Nanobody design against a Marinococcus serine protease

The target is a serine protease from Marinococcus, possibly a single domain of it.

Target sequence: MRRDEGNDEHVEGEPEPEDFEPGPPRPSKNKRRGLFRAVAVLMTGMLIFQSAYYLIDTFRLDTWSFLTASYQLSKQEDVQQWQQAVTKIRATENGETSFGTGFFVEGPDAFITNYHVVERADSVAVETEEGDLAEGTVEAVDEQADLAVVMLKEKWEGGITLAKTSASAGSDVIVIGNPLGFSDVANRGSIVETEKGRLVLDAPVFNGSSGSPAITAAGKVTGVVFASSTEENGRYGLAVPVERVHELINETENK

Starting nanobody, numbered sequentially along the chain: QVQLVESGGGLVQAGGSLRLSCAASESIFSSSDLGWFRQAPGPEREFVATIFWSLGLTYYRNSVKGRFTISRDNAKNTVYLQMNNMKPEDTAVYYCAALSGLSPRYPSNYAYWGQGTQVTVSS

Predicted structure:
Amino acid sequence: MRRDEGNDEHVEGEPEPEDFEPGPPRPSKNKRRGLFRAVAVLMTGMLIFQSAYYLIDTFRLDTWSFLTASYQLSKQEDVQQWQQAVTKIRATENGETSFGTGFFVEGPDAFITNYHVVERADSVAVETEEGDLAEGTVEAVDEQADLAVVMLKEKWEGGITLAKTSASAGSDVIVIGNPLGFSDVANRGSIVETEKGRLVLDAPVFNGSSGSPAITAAGKVTGVVFASSTEENGRYGLAVPVERVHELINETENK
Amino acid sequence: QVQLVESGGGLVQAGGSLRLSCAASESIFSSSDLGWFRQAPGPEREFVATIFWSLGLTYYRNSVKGRFTISRDNAKNTVYLQMNNMKPEDTAVYYCAALSGLSPRYPSNYAYWGQGTQVTVSS
């Protein structure tokens, strides 16, 4: 009966199946464990590197440029001041919470956001600088302009001044909001068109930016972002002009 | 007077495609942003998409983004809604409408409405 080559344990002076020439030395169990550990570390490192590479590639370069530009803007003292007046609003309907952006107006104790952020809410709350929630009440709405005025139970100090009229096409603006779960993100942009009572902003606007103010170089709100549009050549923000904010606030003051 | 007329509705299987057309009078087409709403059984018309006259910007309901495309043909005074990868929840009467307000989200902001076209998506 022919035997296939097997593992041979020793050599002794007889021609037994185990008495033929020993096979080549095998690595010790400890050496093979060391080799397996080294290979495992290298493979794990390669998988970690590959996973990190895919995560970086999955994040769009424009997202990183967006955050970097916001950080540079946030070094400016006047931008920091405006960022303090811009915060998240939480709207709760039947236990489900949605989020938007809004801002405090200098003068009247009013918080401005979009109507669609608060339209179905049983309750609304605004995040404070300390991270606490301040309860608010929707005091007035303008469905046509997608605006709402929220009044807080407690008085808020500070705010951003409203321009008397919206700025013209060609004007530079800074948009401050809470896009993509980030807080107080400031972006440069410009007004590229004013038509049919809307401002079209050439500025990065993402989910969560609803209610963000567009602020001129003079530090005055010229419009409130209510939507975004994505086209081949960029991303646009759609904003309601500040005149509509004045109209809505005046309604609350005449009550 | 009929100023907006929808067409192209019908029956489609899930995953299929339809293209709706909205023929507008010249006066409406040249002066208005145009959009689509839909009404499933129930009381409310739901926003679908709008194409803005200036710059040709578009705005979509989140649930149809990436599946539906609004476009226009200025030579024919017509707006199209290309609906791809359709789902049973897209079953509704689809209305073309002309925006008169600032925000496209709300039916109250639209001054003119078509008669509607039925779209049915079978499972």

All structures and effects on binding described here are model predictions, not laboratory measurements.

Step 1. L55R replaces CDR2 Leu55, which only grazes the target's Glu193 and Val200. The variant is about level with the starting design by the score, so the mutation is not kept. Arg55 forms a salt bridge with Glu193 and both hydrogen-bonds and packs against target Tyr236, while binder Leu102 loses its packing on target Arg198. The gains and the loss may roughly cancel.

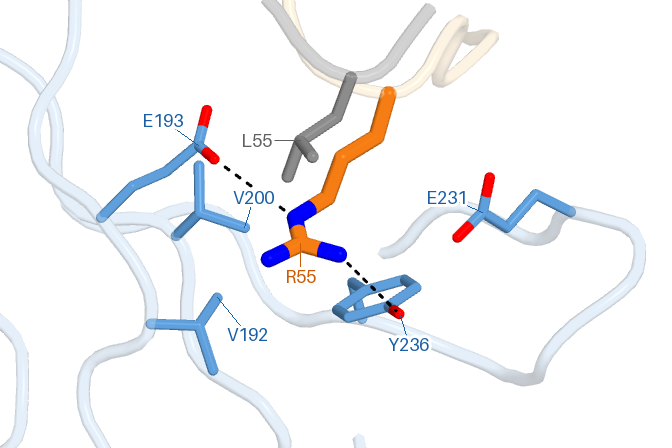
L55R near target Glu193, Val200 and Tyr236, with the old side chain in gray, the new one in orange and target residues in blue. Dashes in these pictures mark polar contacts in a single prediction; only those that persist from model to model count as bonds in the text.

Step 2. D33T/P104G changes two loops. CDR1 Asp33 packs against target Lys196 and forms a salt bridge with Arg198, and CDR3 Pro104 lightly touches target Phe226. By the score, the pair is far inferior to the starting design, and the model cannot place the variant with confidence. Threonine removes a charge suited to this basic patch and glycine probably loosens CDR3, but either could be responsible.

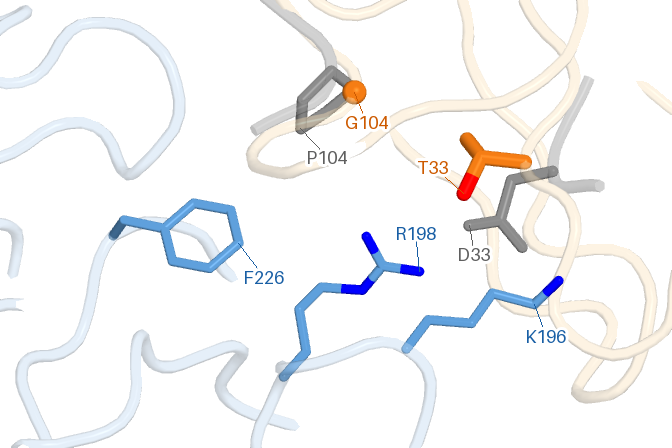
D33T/P104G laid onto the earlier pose, with target Lys196, Arg198 and Phe226.

Step 3. R105T/N109R alters two CDR3 residues. Arg105 packs against and hydrogen-bonds to target His116, pairs with Asp146 and bonds to the backbone of Phe226. Asn109 rests on target Gln144. The result is far inferior by the score, with no reliable docking. Threonine may be too short to reach His116, or arginine too long to sit beside Gln144.

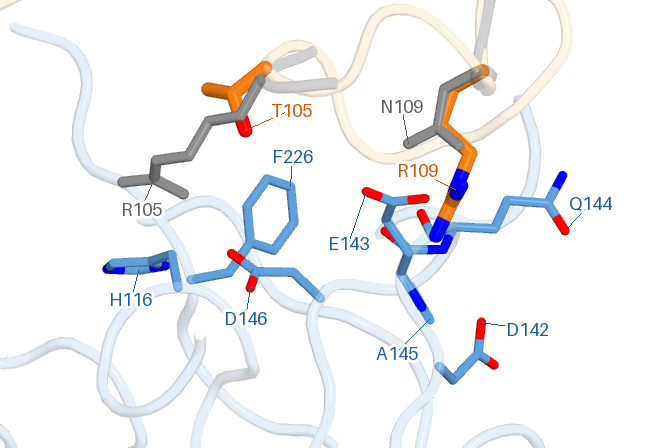
R105T/N109R laid onto the earlier pose, with target His116, Gln144, Asp146 and Phe226.

Step 4. In L57Y/Y106E, the outgoing CDR2 Leu57 lies against target Val200, Glu231 and Tyr236. CDR3 Tyr106 lies against target Tyr115, Glu119 and Glu143, and hydrogen-bonds to Glu119. The score rates this variant far inferior to the starting design, and its placement is uncertain. Swapping a ring for a negative charge beside two target glutamates is a plausible cause, though Tyr57 may also fit poorly.

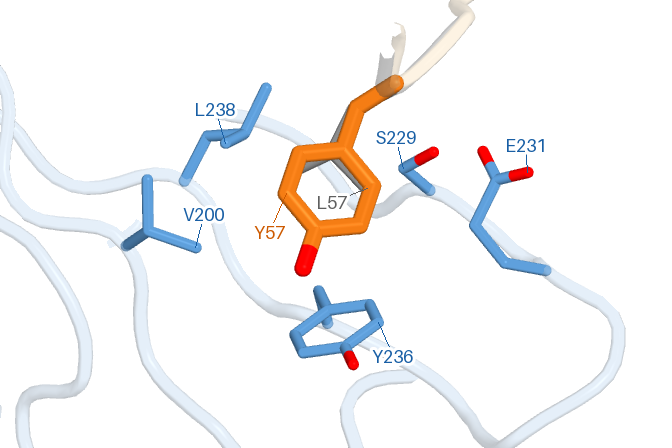
L57Y laid onto the earlier pose, with target Val200, Glu231 and Tyr236.

Step 5. L57V/L102F shortens the same CDR2 leucine and enlarges one in CDR3. Leu102 packs against target Ala145, Gly197, Arg198 and Arg244, and its backbone hydrogen-bonds to Gln144 and Arg198. This combination is far inferior by the score and yields no trustworthy binding mode. Both positions stay hydrophobic, which suggests that shape matters at one or both.

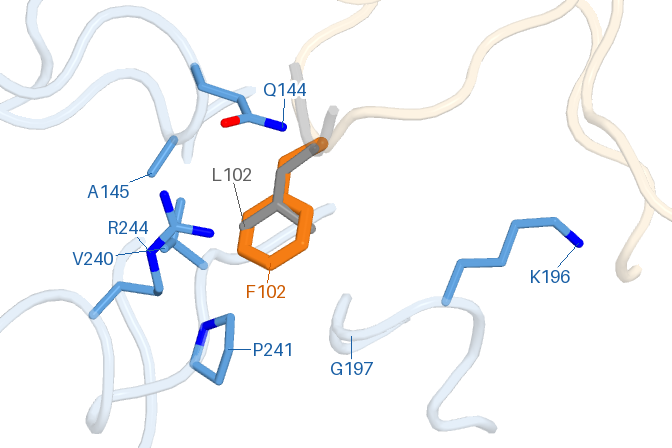
L102F among target Gln144, Ala145, Gly197 and Arg244.

Step 6. W53R replaces CDR2 Trp53, which makes only glancing contact with target Glu195 and Lys196. The variant is superior by the score and becomes the best design so far. Arg53 forms a salt bridge with Glu195, so the likely benefit is a charge pair in place of a little-used ring. Elsewhere, binder Leu57 gains packing on target Ser229 and binder Pro104 on Phe226, while binder Asp33 stops packing on Lys196.

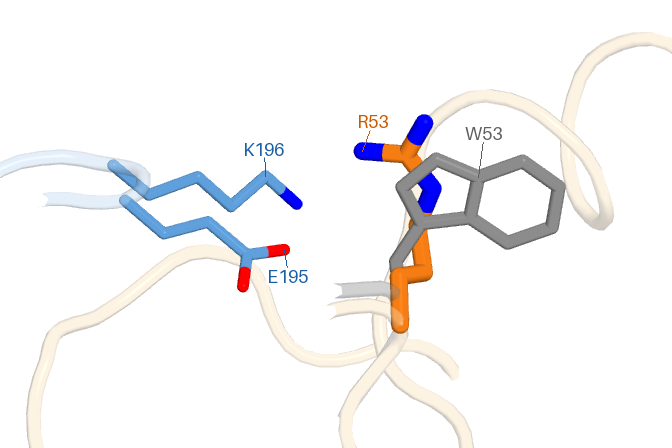
W53R beside target Glu195 and Lys196.

Step 7. N109Q lengthens CDR3 Asn109, which now both packs against target Gln144 and hydrogen-bonds to its backbone. Against the W53R design, it is inferior by the score. Gln109 keeps the packing but loses the bond. Binder Leu102 and Ser103 also lose their backbone bonds to Gln144, and Ser103 leaves target Phe226. The extra methylene seems to push CDR3 out of alignment with this target loop.

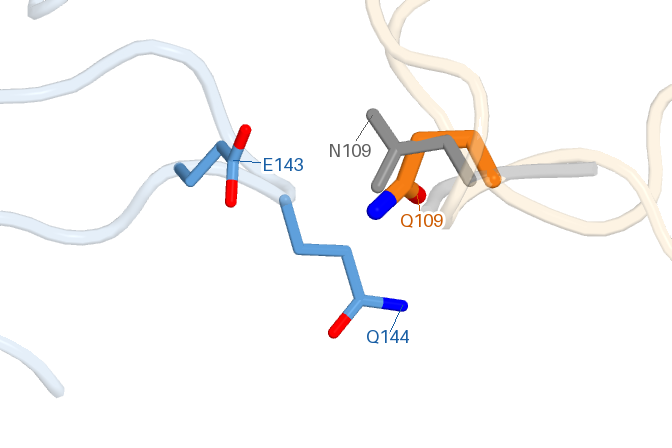
N109Q beside target Glu143 and Gln144.

Step 8. L57P puts proline in place of the CDR2 leucine that covers target Val200, Ser229, Glu231 and Tyr236. By the score, it is far inferior to the best design so far. Pro57 only brushes target Asn233 and Tyr236, and hydrogen bonds disappear from binder Ser54 to Glu195, Thr58 to Ser229, and Leu102 to Arg198. Proline probably lacks leucine's reach and distorts the neighboring backbone.

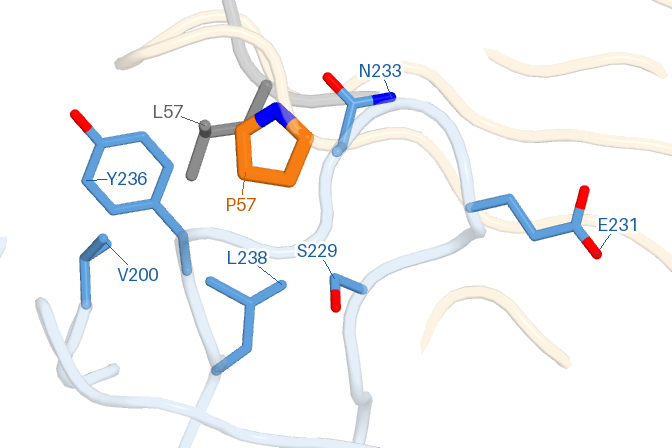
L57P near target Ser229, Glu231, Asn233 and Tyr236.

Step 9. L102I/S103T introduces two beta-branched residues into CDR3. Leu102 sits against target Ala145, Gly197, Arg198 and Arg244, Ser103 sits against Phe226, and both bond backbone to backbone with Gln144. The pair proves superior by the score and is carried forward with W53R. Ile102 keeps its contacts except those with Gln144 and Ala145. Thr103 hydrogen-bonds to the Gln144 backbone and packs against Ala145, Asp146 and Phe226. Binder Arg105 loses its hydrogen bond to His116 and its salt bridge with Asp146. Fuller packing may outweigh these losses, but neither mutation can be credited alone.

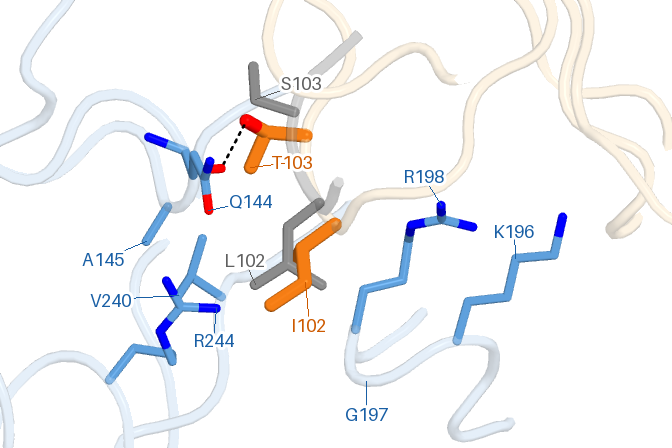
L102I/S103T among target Gln144, Ala145, Arg198 and Arg244.

Step 10. R105Y/Y106F changes the next stretch of CDR3. Arg105 by now only packs against target His116, while Tyr106 still contacts target Tyr115, Glu119 and Glu143, with a hydrogen bond to Glu119. The score finds the variant superior, making it the best design so far. Tyr105 stays on His116, and Phe106 gives up the hydrogen bond but adds His116 to its packing partners. Binder Lys65 gains a bond to Asn207, Thr103 a backbone bond to Gln144, and Leu57 contact with Leu238. Binder Gly101 loses its bond to Arg198, and Ile102 its contact with Gly197. Two rings may suit this helical patch, although their separate contributions are unknown.

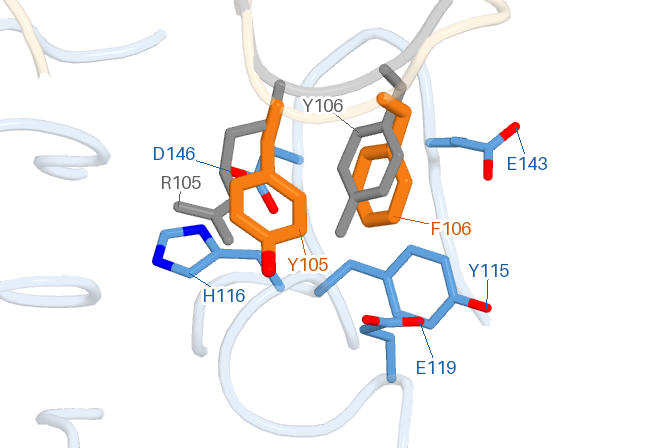
R105Y/Y106F against target Tyr115, His116, Glu119 and Glu143.

Step 11. T58L replaces CDR2 Thr58, whose backbone hydrogen-bonds to target Ser229 and Glu231 and whose side chain also bonds to Glu231. Compared with the step 10 design, the variant is inferior by the score. Leu58 makes only faint contact with target Ser228, Ser229 and Thr230. Binder Leu57 leaves Glu231 and Thr103 loses its backbone bond to Gln144, despite a new salt bridge from binder Glu44 to Arg120. The small polar residue appears to fasten CDR2 here in a way leucine cannot.

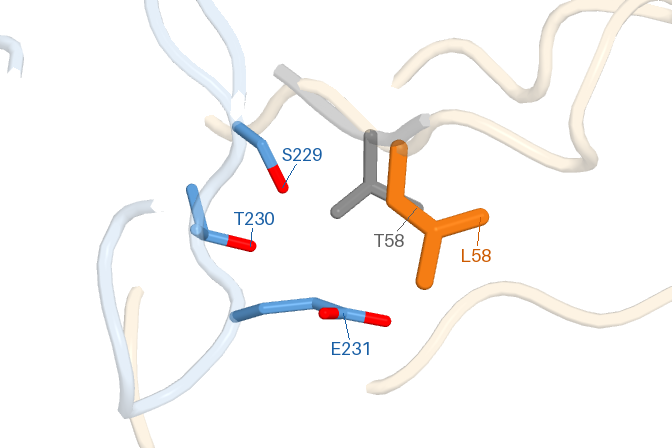
T58L beside target Ser229, Thr230 and Glu231.

Step 12. Y59F removes the hydroxyl from CDR2 Tyr59, which rests on target Ala227. It comes out far inferior by the score. Phe59 actually touches more of the target, adding Ser228, Ser229 and Leu238, and CDR3 gains some contacts too. However, binder Lys65 loses its bond to Asn207, and Thr103 loses its backbone bond to Gln144 and its packing on Ala145. The binder may have shifted, but the contacts do not explain so large a drop.

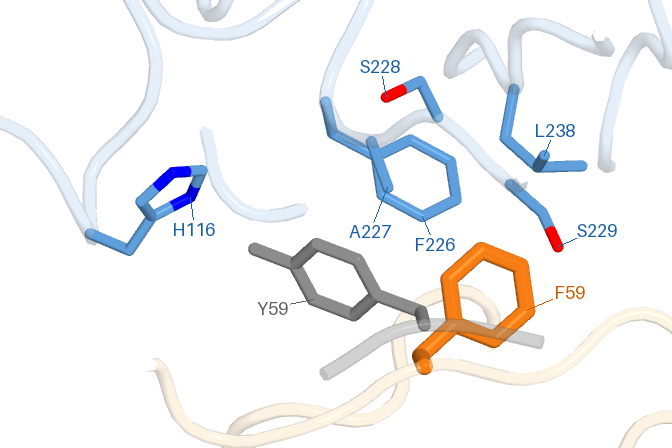
Y59F near target Ala227, Ser228, Ser229 and Leu238.

Step 13. D33E lengthens CDR1 Asp33, which now forms salt bridges with both target Lys196 and Arg198. The score shows it far inferior to the best design so far. Glu33 keeps both bridges, and a few contacts appear elsewhere. Yet binder Leu57 loses Glu231, Thr103 its backbone bond to Gln144, and Asn109 its bond to the Glu143 backbone. Accommodating the longer acid may displace the other loops.

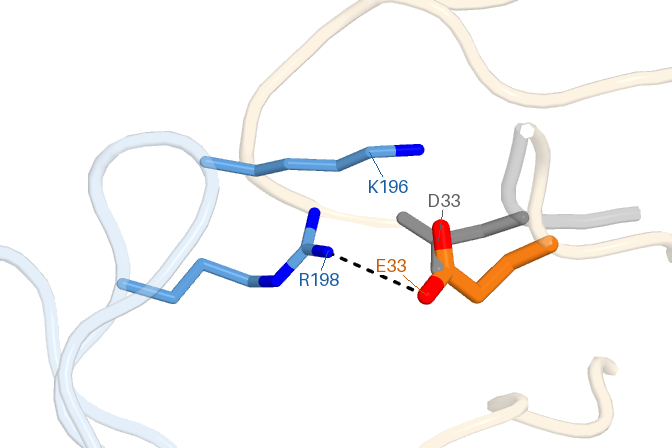
D33E with target Lys196 and Arg198.

Step 14. S54K/L57M changes two CDR2 residues. Ser54 hydrogen-bonds to target Glu195, and Leu57 packs against target Ser229, Glu231, Tyr236 and Leu238. Together the mutations are far inferior by the score. Lys54 packs against Glu193 and Glu195 and forms a salt bridge with Glu193, while Met57 loses Glu231. Binder Thr58 loses both bonds to Glu231, and Asp33 its bridge to Lys196. Either longer side chain could be unseating CDR2.

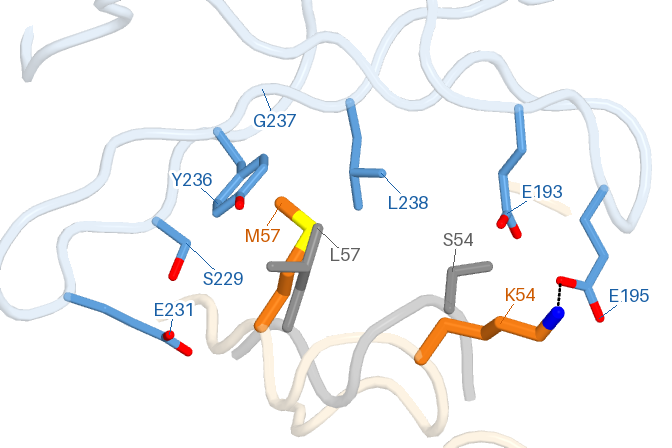
S54K/L57M near target Glu193, Glu195, Glu231 and Tyr236.

Step 15. P104L replaces CDR3 Pro104, which packs against target Phe226. By the score, the variant is far inferior to the best design so far. Leu104 keeps Phe226 and reaches target Leu238, and binder Tyr59 and Gly101 gain contacts. Binder Leu57, however, comes away from Ser229, Glu231 and Leu238. The new leucine may crowd it out, and CDR3 may also miss proline's rigidity.

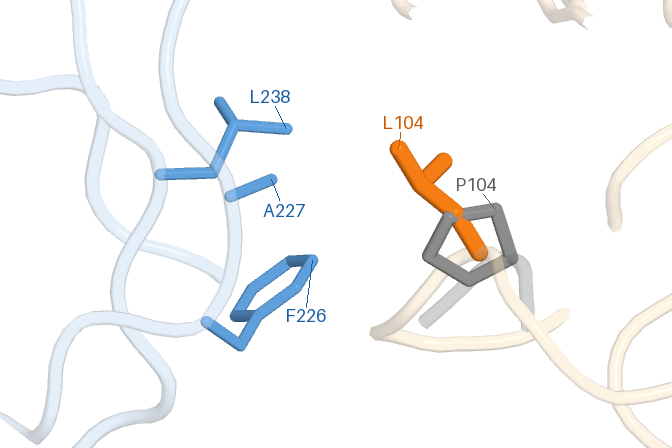
P104L beside target Phe226, Ala227 and Leu238.

The best design overall is that of step 10, carrying W53R/L102I/S103T/R105Y/Y106F. It is far superior to the starting design by the score, and its interface is predicted with confidence.

Final sequence: QVQLVESGGGLVQAGGSLRLSCAASESIFSSSDLGWFRQAPGPEREFVATIFRSLGLTYYRNSVKGRFTISRDNAKNTVYLQMNNMKPEDTAVYYCAALSGITPYFPSNYAYWGQGTQVTVSS

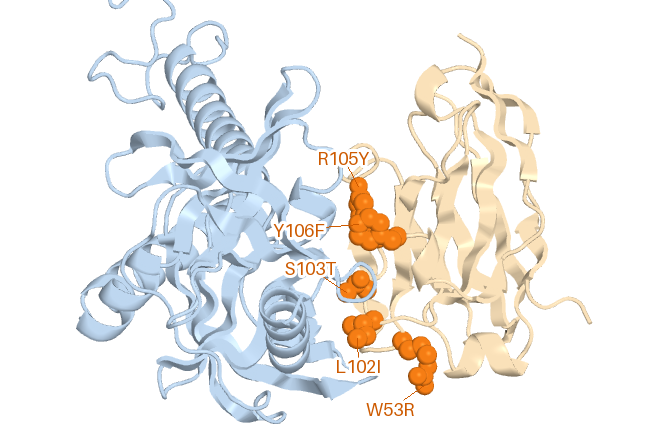
The final complex, with the target in pale blue, the binder in pale orange and the changed side chains as orange spheres.

Against this target, the predictions favor a short acid at binder position 33, facing target Lys196 and Arg198, and an arginine at 53, facing Glu195. In CDR2 they favor leucine at 57 on the surface around target Tyr236, threonine at 58 bonded to Ser229 and Glu231, and tyrosine at 59 on Ala227. In CDR3 they favor Ile102 with Thr103 along target Arg198 and the Gln144 loop, and a compact proline at 104 on Phe226. The aromatic pair Tyr105 and Phe106 suits the target's His116 patch, and a short amide at 109 suits the Gln144 backbone.

The predictions disfavor longer side chains at binder positions 33, 104 and 109, proline at 57, leucine at 58, loss of the Tyr59 hydroxyl and, less certainly, an acid at 106. Extra local contacts are not expected to strengthen binding when they cost CDR2 its hold near target Glu231 or CDR3 its hold on Gln144.